# Antibody substitutions at the cystatin-11 interface

The target was mouse cystatin-11: KTFIRIEEVSALESSVKETLEYVTDEYNKKSEDLYNFRILRILKIMKQVTGHLEYHITVEMQRTTCLKTETSLCDIQKGELHKKIQCYFSVYAIPWVEVFKILKKNCTDIS

The starting antibody Fv, numbered sequentially along each chain, was: VH: QITLKESGPTLVKPTQTLTLTCTFSGFSLATRWMHVSWIRQPPGKALEWLALIFSDGGEENNPSLKSRLTVTKDTSKNQVVLTMTNMDPVDTATYYCARESYKDKQFYWGQGTLVTVSS VL: DIQMTQSPSSLSTSVGDRVTITCRASQGIENYLAWYQQKPGKAPKLLIYEATSLQSGVASRFSGSGSGTDFTFTISSLQPEDVATYFCQQLHLYPFTFGQGTKLEIK

Predicted structure:
């Protein structure tokens, strides 16, 4: 028997920070773009508790000047290389043992 | 070859504050997503999870003890520190630090340190 | 808090016997359950993680099964060195709670 609890949560929570980092890493790993994207604005984070944790994350990401193999903080592309996307991620999470899985991803170009 | 070792006093008087240190060898606490837990076991009783510290320094504490517990880390010394206030004889237990990660398949416990709380 | 109810609390059997220990969670924990062996004066040793996965270096006579709320730990053929107390632990939600333990002895 499982009840569902959904609440908006802060990006300052340690488990949320790790989830945001996870989705950024996974987006960039699977992307065919030459450059990494970075989250620049968090639109909404909902935490859903059933028999497990799910995060529902809506963010704006932008293409950076870093190639996909770079891990340092990167500047945002300007001019013709500028690209801005809005992404929704549904993430199954057990942060304390570092388990994350993206269940659903939907990104749209909003440049 | 990853090891954890607990250190600190073995005898504490009631009302005093306990400070225990967990020192890592073979692994850096500066590693991304490096979580460490503290667990205790009173003599002859079940294990009780106390707290977790996240890689960014945030902590989650057992609600039954949350007002008494603080966990911090010092990445330069590769140490995690547990502080527990207002000790009582019922807090007599062996205290362990542990690293448990399904992602990295890392399941290491320290040897434990017995802390006795008595006058 | 998620309560872990372990049974039996103690068990006395013979070398070569099959041993079965169960844990029941008060709510669903999927497969986020670990089984530990603890000998007197020693730290717990992980045997099974994620309900069914055998930890590296652990003998194949140990196994785990179950998901959701009902979990079983099995020793297929008890050996003298298996005398210990066995615990389950859920790792699904804070606080990470343990079963009260099963003390295993040889007749």
């Amino acid at each position: 028997k499982t009840f569902i609890r959904i609440e908006e949560v802060s990006a300052l929570e340690s488990s949320v920070k790790e989830t945001l980092e996870y989705v950024t890493d996974e987006y960039n790993k699977k992307s065919e773009d030459l450059y990494n994207f970075r989250i620049l604005r968090i639109l909404k984070i909902m935490k859903q508790v059933t028999g497990h944790l799910e995060y529902h994350i809506t963010v704006e990401m932008q293409r950076t000047t870093c190639l996909k193999t770079e891990t340092s903080l990167c500047d945002i592309q300007k001019g013709e290389l500028h690209k801005k996307i809005q992404c929704y991620f549904s993430v199954y999470a057990i942060p304390w043992v570092e388990v994350f899985k993206i269940l659903k991803k939907n990104c749209t170009d909003i440049s | 070859q990853i090891t954890l070792k607990e250190s600190g006093p073995t005898l504490v008087k009631p009302t005093q504050t306990l400070t225990l240190t967990c020192t890592f060898s073979g692994f850096s606490l500066a590693t991304r997503w490096m979580h460490v837990s503290w667990i205790r076991q009173p003599p002859g009783k079940a294990l009780e999870w106390l707290a977790l510290i996240f890689s960014d320094g945030g902590e989650e504490n057992n609600p039954s003890l949350k007002s008494r517990l603080t966990v911090t880390k010092d990445t330069s010394k590769n140490q995690v520190v547990l502080t527990m206030t207002n000790m009582d004889p019922v807090d007599t237990a062996t205290y362990y630090c542990a690293r448990e990660s399904y992602k990295d398949k890392q399941f290491y416990w320290g040897q434990g340190t017995l802390v006795t709380v008595s006058s | 808090d998620i309560q872990m109810t372990q049974s039996p609390s103690s068990l006395s059997t013979s070398v070569g016997d099959r041993v079965t220990i169960t844990c029941r969670a008060s709510q669903g924990i999927e497969n986020y359950l670990a089984w530990y062996q603890q000998k007197p004066g020693k730290a717990p040793k992980l045997l099974i993680y994620e309900a069914t996965s055998l930890q590296s270096g652990v003998a194949s006579r140990f196994s785990g099964s179950g998901s959701g709320t009902d979990f079983t730990f099995t020793i297929s053929s008890l050996q003298p060195e298996d005398v210990a107390t066995y615990f389950c632990q859920q790792l699904h939600l804070y606080p990470f709670t343990f079963g009260q333990g099963t003390k295993l002895e040889i007749k």

All structures and outcomes here were computed rather than measured, with each design judged at its predicted interface.

## Heavy Tyr102 to Trp

Heavy Tyr102 to Trp, in CDR-H3, was expected to leave binding about level with the starting design, which remained the reference. Both residues made a backbone hydrogen bond with target Val97 and packed against it. The larger ring found no new partner and lost contact with target Val99.

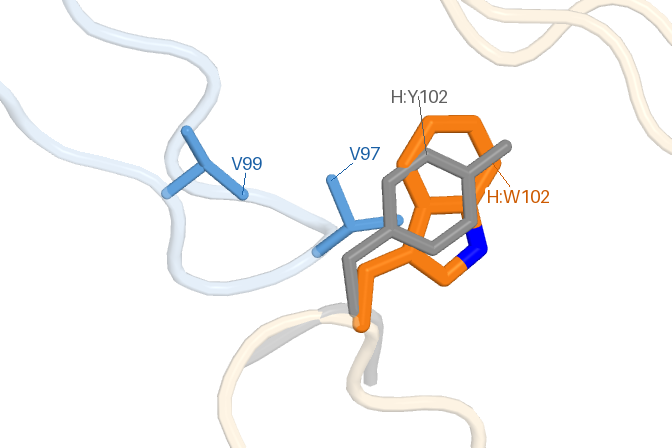
Heavy Tyr102 to Trp beside target Val97 and Val99, with the old side chain gray, the new one orange and target residues blue. Dashes in these pictures mark polar contacts in a single prediction; the description keeps to bonds found in a majority of the models.

## Heavy Arg32 to His, Met34 to Tyr and Lys103 to His

The mutant combining heavy Arg32 to His, Met34 to Tyr and Lys103 to His showed greatly reduced predicted binding. Heavy Arg32 had formed salt bridges with target Glu21 and Asp25, while heavy Lys103 and, marginally, Met34 had touched target Glu98. The mutant could not be placed reliably, so blaming the loss of positive charge near this acidic surface is only an inference.

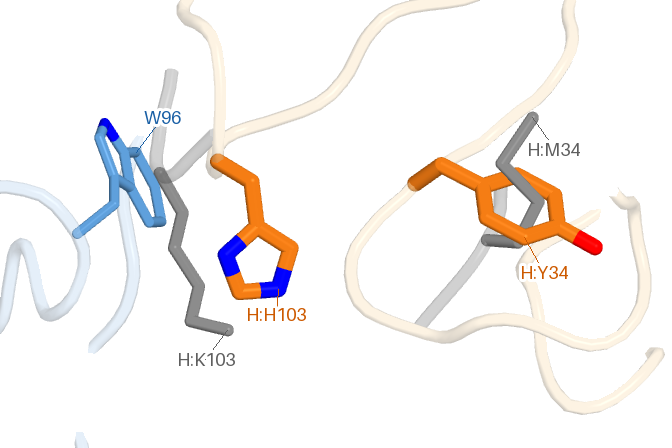
Heavy Lys103 to His and Met34 to Tyr with target Trp96, the old binder overlaid on the new pose.

## Light Glu30 to Val

Light Glu30 to Val, in CDR-L1, gave a looser predicted binder than the reference. The glutamate had packed against target Tyr92 and made a hydrogen bond that valine's side chain cannot supply. That loss may have mattered, although the mutant's binding geometry was uncertain.

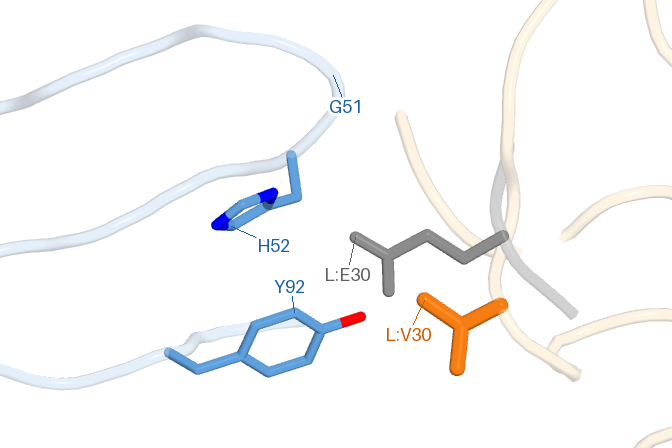
Light Glu30 to Val with target Gly51, His52 and Tyr92.

## Heavy Trp33 to His

Heavy Trp33 to His, in CDR-H1, was expected to improve binding greatly, and this mutant became the reference. Tryptophan had lain against target Glu18, Tyr22, Glu98 and Phe100 and hydrogen-bonded to Glu21. Histidine only grazed target Glu18 and Glu98.

Elsewhere, heavy Glu60 gained a salt bridge to target Lys47, while heavy His35 lost hydrogen bonds. The contacts alone did not explain so large a gain, but a smaller, polar ring may be easier to accommodate among carboxylates.

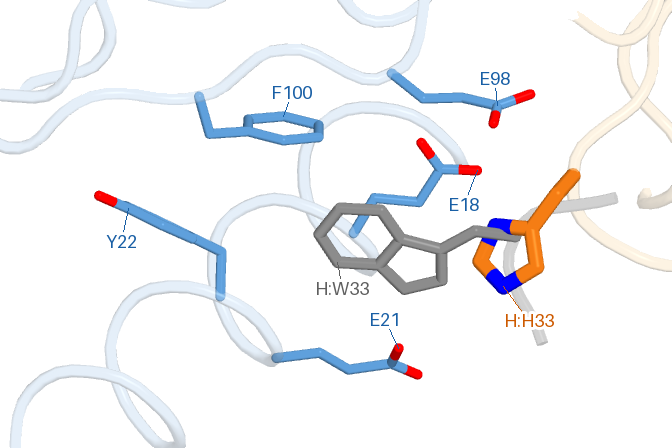
Heavy Trp33 to His with target Glu18, Glu21, Tyr22, Glu98 and Phe100.

## Heavy His33 to Arg; light His92 to Leu and Leu93 to Asp

The mutant carrying heavy His33 to Arg with light His92 to Leu and Leu93 to Asp showed reduced predicted binding. In a shifted pose, the arginine packed much as tryptophan once had. In CDR-L3, light Leu92 traded hydrogen bonds with target Gly51 and Tyr92 for a backbone bond to Trp96. Light Asp93 lost leucine's packing against target Val49, Gly51 and His52, a patch probably ill suited to a carboxylate.

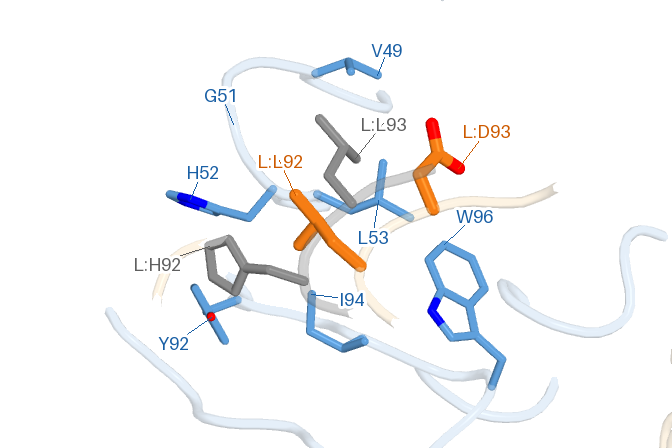
Light His92 to Leu and Leu93 to Asp with target Val49, Gly51, His52, Tyr92 and Trp96.

## Heavy His35 to Asn; light His92 to Leu and Leu93 to His

Heavy His35 to Asn, evaluated with light His92 to Leu and Leu93 to His, gave a far looser predicted binder. The pose shifted, and the asparagine exchanged packing against target Trp96 for hydrogen bonds to Pro95 and Glu98. Light Leu92 retained only target His52, and light His93 only target Val49. The new polar contacts apparently did not offset these losses.

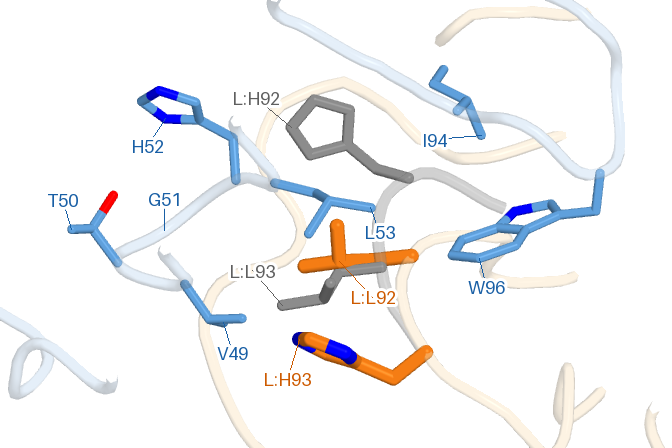
Light His92 to Leu and Leu93 to His with target Val49, Gly51, His52 and Trp96.

## Heavy Gly58 to Ser; light Tyr32 to Phe and Phe96 to Arg

Heavy Gly58 to Ser, with light Tyr32 to Phe and Phe96 to Arg, was expected to weaken binding. The antibody docked differently, and the serine found no stable partner. The ring at light 32 moved from target Ile94, Val97 and Val99 to Pro95 and Trp96. Light Arg96 hydrogen-bonded to target Ser14, whereas phenylalanine had rested on target Trp96, suggesting that a charge fitted that nonpolar contact poorly.

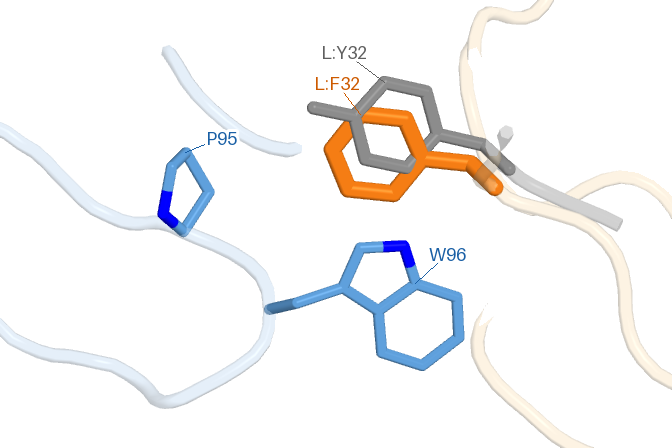
Light Tyr32 to Phe with target Pro95 and Trp96, the old binder overlaid on the new pose.

## Heavy His33 to Gly and Tyr102 to His; light Tyr32 to Met

The mutant with heavy His33 to Gly, heavy Tyr102 to His and light Tyr32 to Met showed sharply reduced predicted binding. Heavy His102 still touched target Val97, but light Met32 kept only target Ile94, losing Val97 and Val99. Glycine gave up a faint contact with target Glu18 and may have loosened CDR-H1. The individual effects could not be separated.

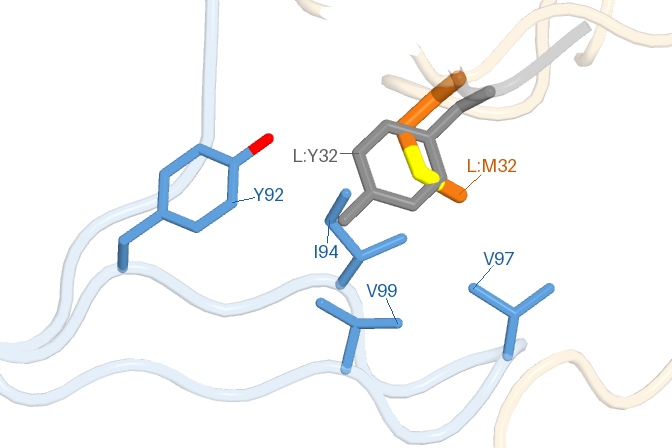
Light Tyr32 to Met with target Tyr92, Ile94, Val97 and Val99.

## Heavy Tyr102 to Leu; light Tyr32 to Ile and Tyr94 to Leu

Heavy Tyr102 to Leu, with light Tyr32 to Ile and Tyr94 to Leu, gave a tighter predicted binder that became the reference. Heavy Leu102 kept its packing against target Val97, adding a backbone hydrogen bond to it and contact with Val99. Light Leu94 preserved contact with target Trp96.

Light Ile32 touched only target Ile94, as methionine had, so that narrower contact was unlikely to explain the previous result alone. As a set, branched aliphatic side chains appeared to suit this hydrophobic stretch.

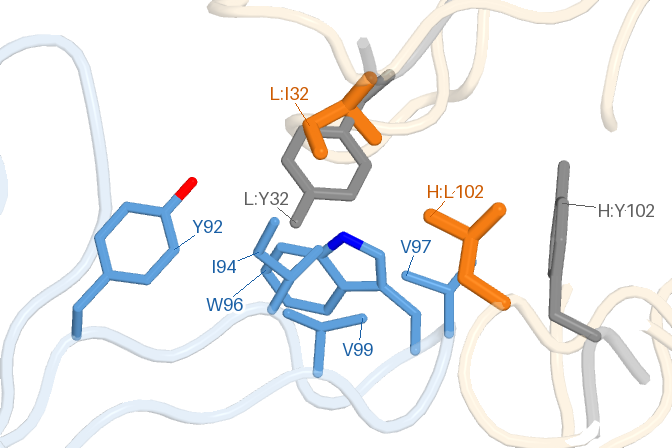
Light Tyr32 to Ile and heavy Tyr102 to Leu with target Ile94, Trp96, Val97 and Val99.

## Light Phe96 to Thr

Light Phe96 to Thr, in CDR-L3, was expected to leave binding essentially unchanged and was not retained. Threonine merely brushed target Trp96, against which phenylalanine had packed. The ring seemed dispensable, perhaps because other binder residues also held that tryptophan.

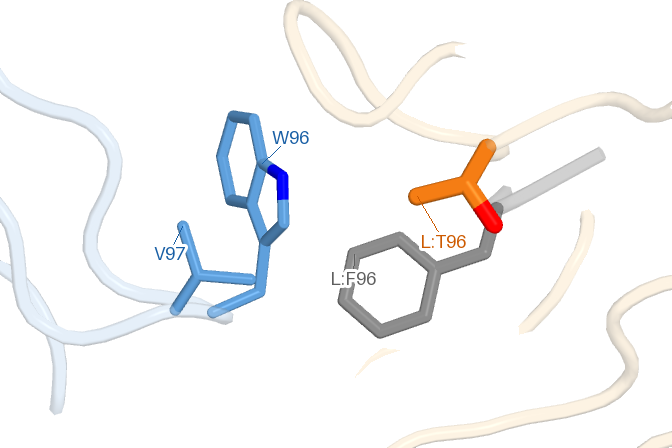
Light Phe96 to Thr with target Trp96 and Val97.

## Heavy His33 to Arg and His35 to Phe; light Leu94 to Met

The mutant with heavy His33 to Arg, heavy His35 to Phe and light Leu94 to Met showed much weaker predicted binding. Arginine replaced a hydrogen bond to target Glu18 with salt bridges to Glu18 and Glu21. Phenylalanine and methionine both kept contact with target Trp96, but phenylalanine lost histidine's packing against target Glu18 and Glu98. Added charge pairing was evidently not enough, and a nonpolar ring may have suited the acidic neighbors poorly.

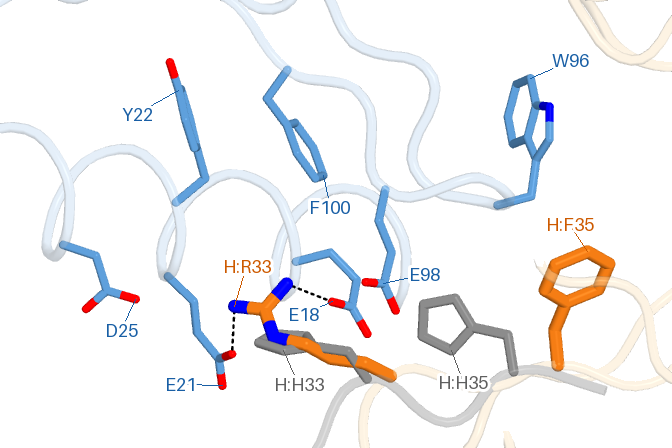
Heavy His33 to Arg and His35 to Phe with target Glu18, Glu21, Trp96 and Glu98.

## Heavy His35 to Arg, Phe54 to Trp and Ser101 to Asn

Heavy His35 to Arg, Phe54 to Trp and Ser101 to Asn together gave a looser predicted binder. Arginine formed a salt bridge with target Glu98 but left Glu18, and tryptophan extended the CDR-H2 packing to target Glu18 and Trp96. Asparagine lost serine's hydrogen bond to target Glu98. Heavy Leu52 and Asp56 also lost packing, possibly displaced by the added bulk.

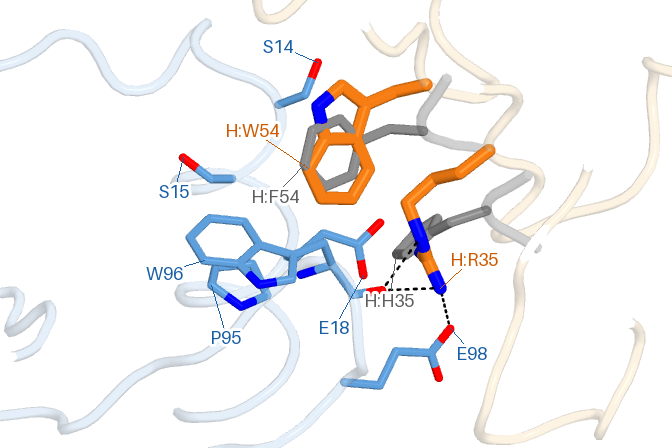
Heavy Phe54 to Trp and His35 to Arg with target Ser14, Glu18, Pro95, Trp96 and Glu98.

## Heavy Asp104 to His; light Gln27 to Tyr and His92 to Gln

Heavy Asp104 to His, with light Gln27 to Tyr and His92 to Gln, was expected to improve binding, and the mutant became the reference. Histidine removed a negative charge beside target Glu98. Light Tyr27 packed against target Phe3, whereas glutamine had only skimmed target Gly51. Light Gln92 preserved packing against target His52 and hydrogen bonds to target Tyr92 and Trp96. Both reduced repulsion and new aromatic packing could have contributed.

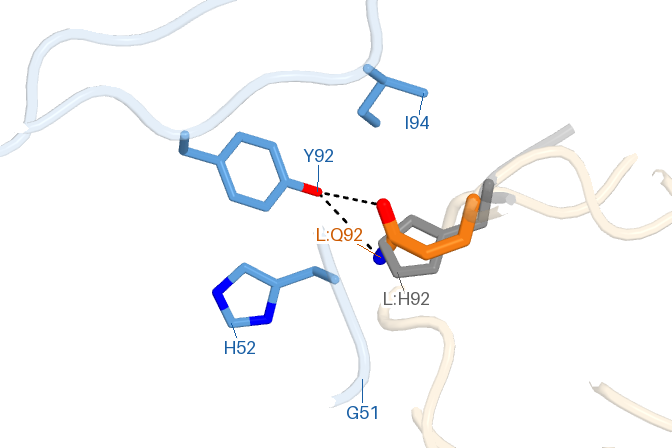
Light His92 to Gln with target Gly51, His52, Tyr92 and Ile94.

## Heavy Gly58 to Gln

The heavy Gly58 to Gln mutant showed about the same predicted binding, so the reference stood. Glycine, in CDR-H2, had scarcely reached target Ser14. Glutamine hydrogen-bonded to target Leu12 and Ser14 and packed against Glu13 and Ser14. These gains may only have repaid the cost of desolvating and ordering a flexible side chain.

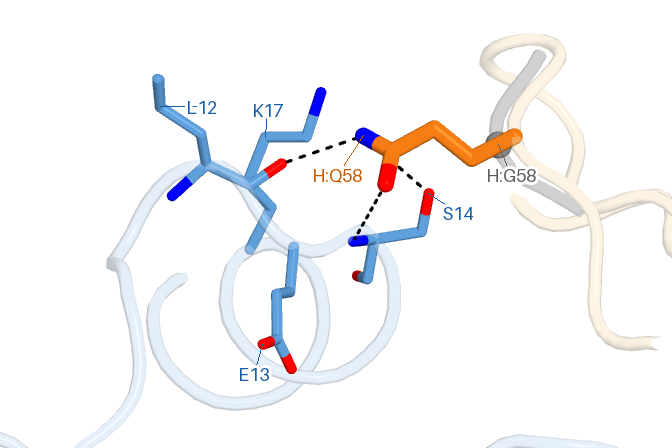
Heavy Gly58 to Gln with target Leu12, Glu13, Ser14 and Lys17.

## Heavy His35 to Asn and Leu102 to Tyr; light Leu93 to Phe

Heavy His35 to Asn and Leu102 to Tyr, with light Leu93 to Phe, gave a far looser predicted binder. Heavy His35 had contacted target Glu18, Trp96 and Glu98, heavy Leu102 had covered target Val97 and Val99, and light Leu93 had met target Val49, Gly51 and His52. No dependable pose emerged to show which change was responsible.

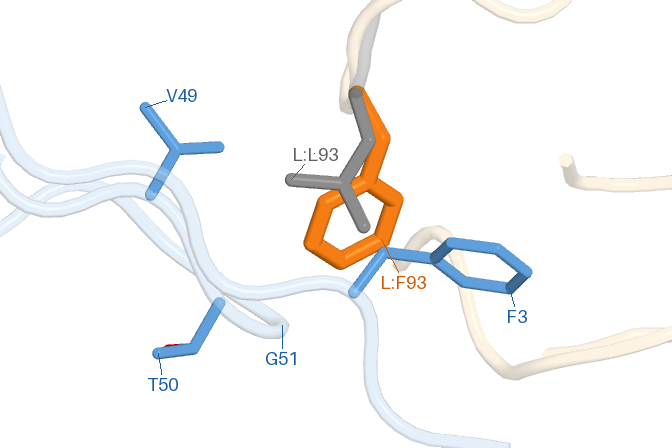
Light Leu93 to Phe with target Phe3, Val49, Thr50 and Gly51, the old binder overlaid on the new pose.

## What the predictions favored

The best design carried heavy Trp33 to His, Tyr102 to Leu and Asp104 to His, with light Gln27 to Tyr, Tyr32 to Ile, His92 to Gln and Tyr94 to Leu. Its interface was modelled with confidence, and its predicted binding far exceeded that of the start.

Its sequence was: VH: QITLKESGPTLVKPTQTLTLTCTFSGFSLATRHMHVSWIRQPPGKALEWLALIFSDGGEENNPSLKSRLTVTKDTSKNQVVLTMTNMDPVDTATYYCARESLKHKQFYWGQGTLVTVSS VL: DIQMTQSPSSLSTSVGDRVTITCRASYGIENILAWYQQKPGKAPKLLIYEATSLQSGVASRFSGSGSGTDFTFTISSLQPEDVATYFCQQLQLLPFTFGQGTKLEIK

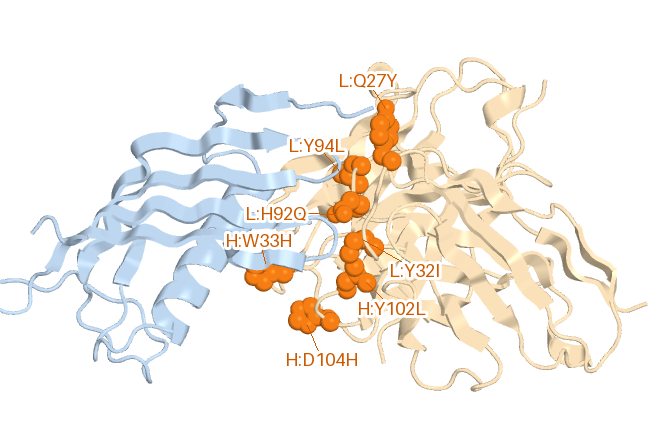
The final complex, with the target pale blue, the binder pale orange and side chains that differ from the start as orange spheres.

Along target Ile94 to Val99, the predictions favored aliphatic packing from light 32, light 94 and heavy 102, supported by backbone hydrogen bonds to target Trp96 and Val97. Nearby, they favored leucine at light 93, tyrosine at light 27, and side chains at light 30 and 92 able to hydrogen-bond to target Tyr92.

At the acidic surface of target Glu18, Glu21 and Glu98, the clearest preference was histidine over tryptophan at heavy 33. The best design also kept histidine at heavy 35, arginines at heavy 32 and 99, and a hydrogen-bonding serine at heavy 101, while heavy Asp56 paired with target Lys17.

The predictions argued against valine at light 30 and, less directly because the substitutions came in groups, against an acid at heavy 104, arginine at heavy 33, or replacing heavy His35 or light Leu93.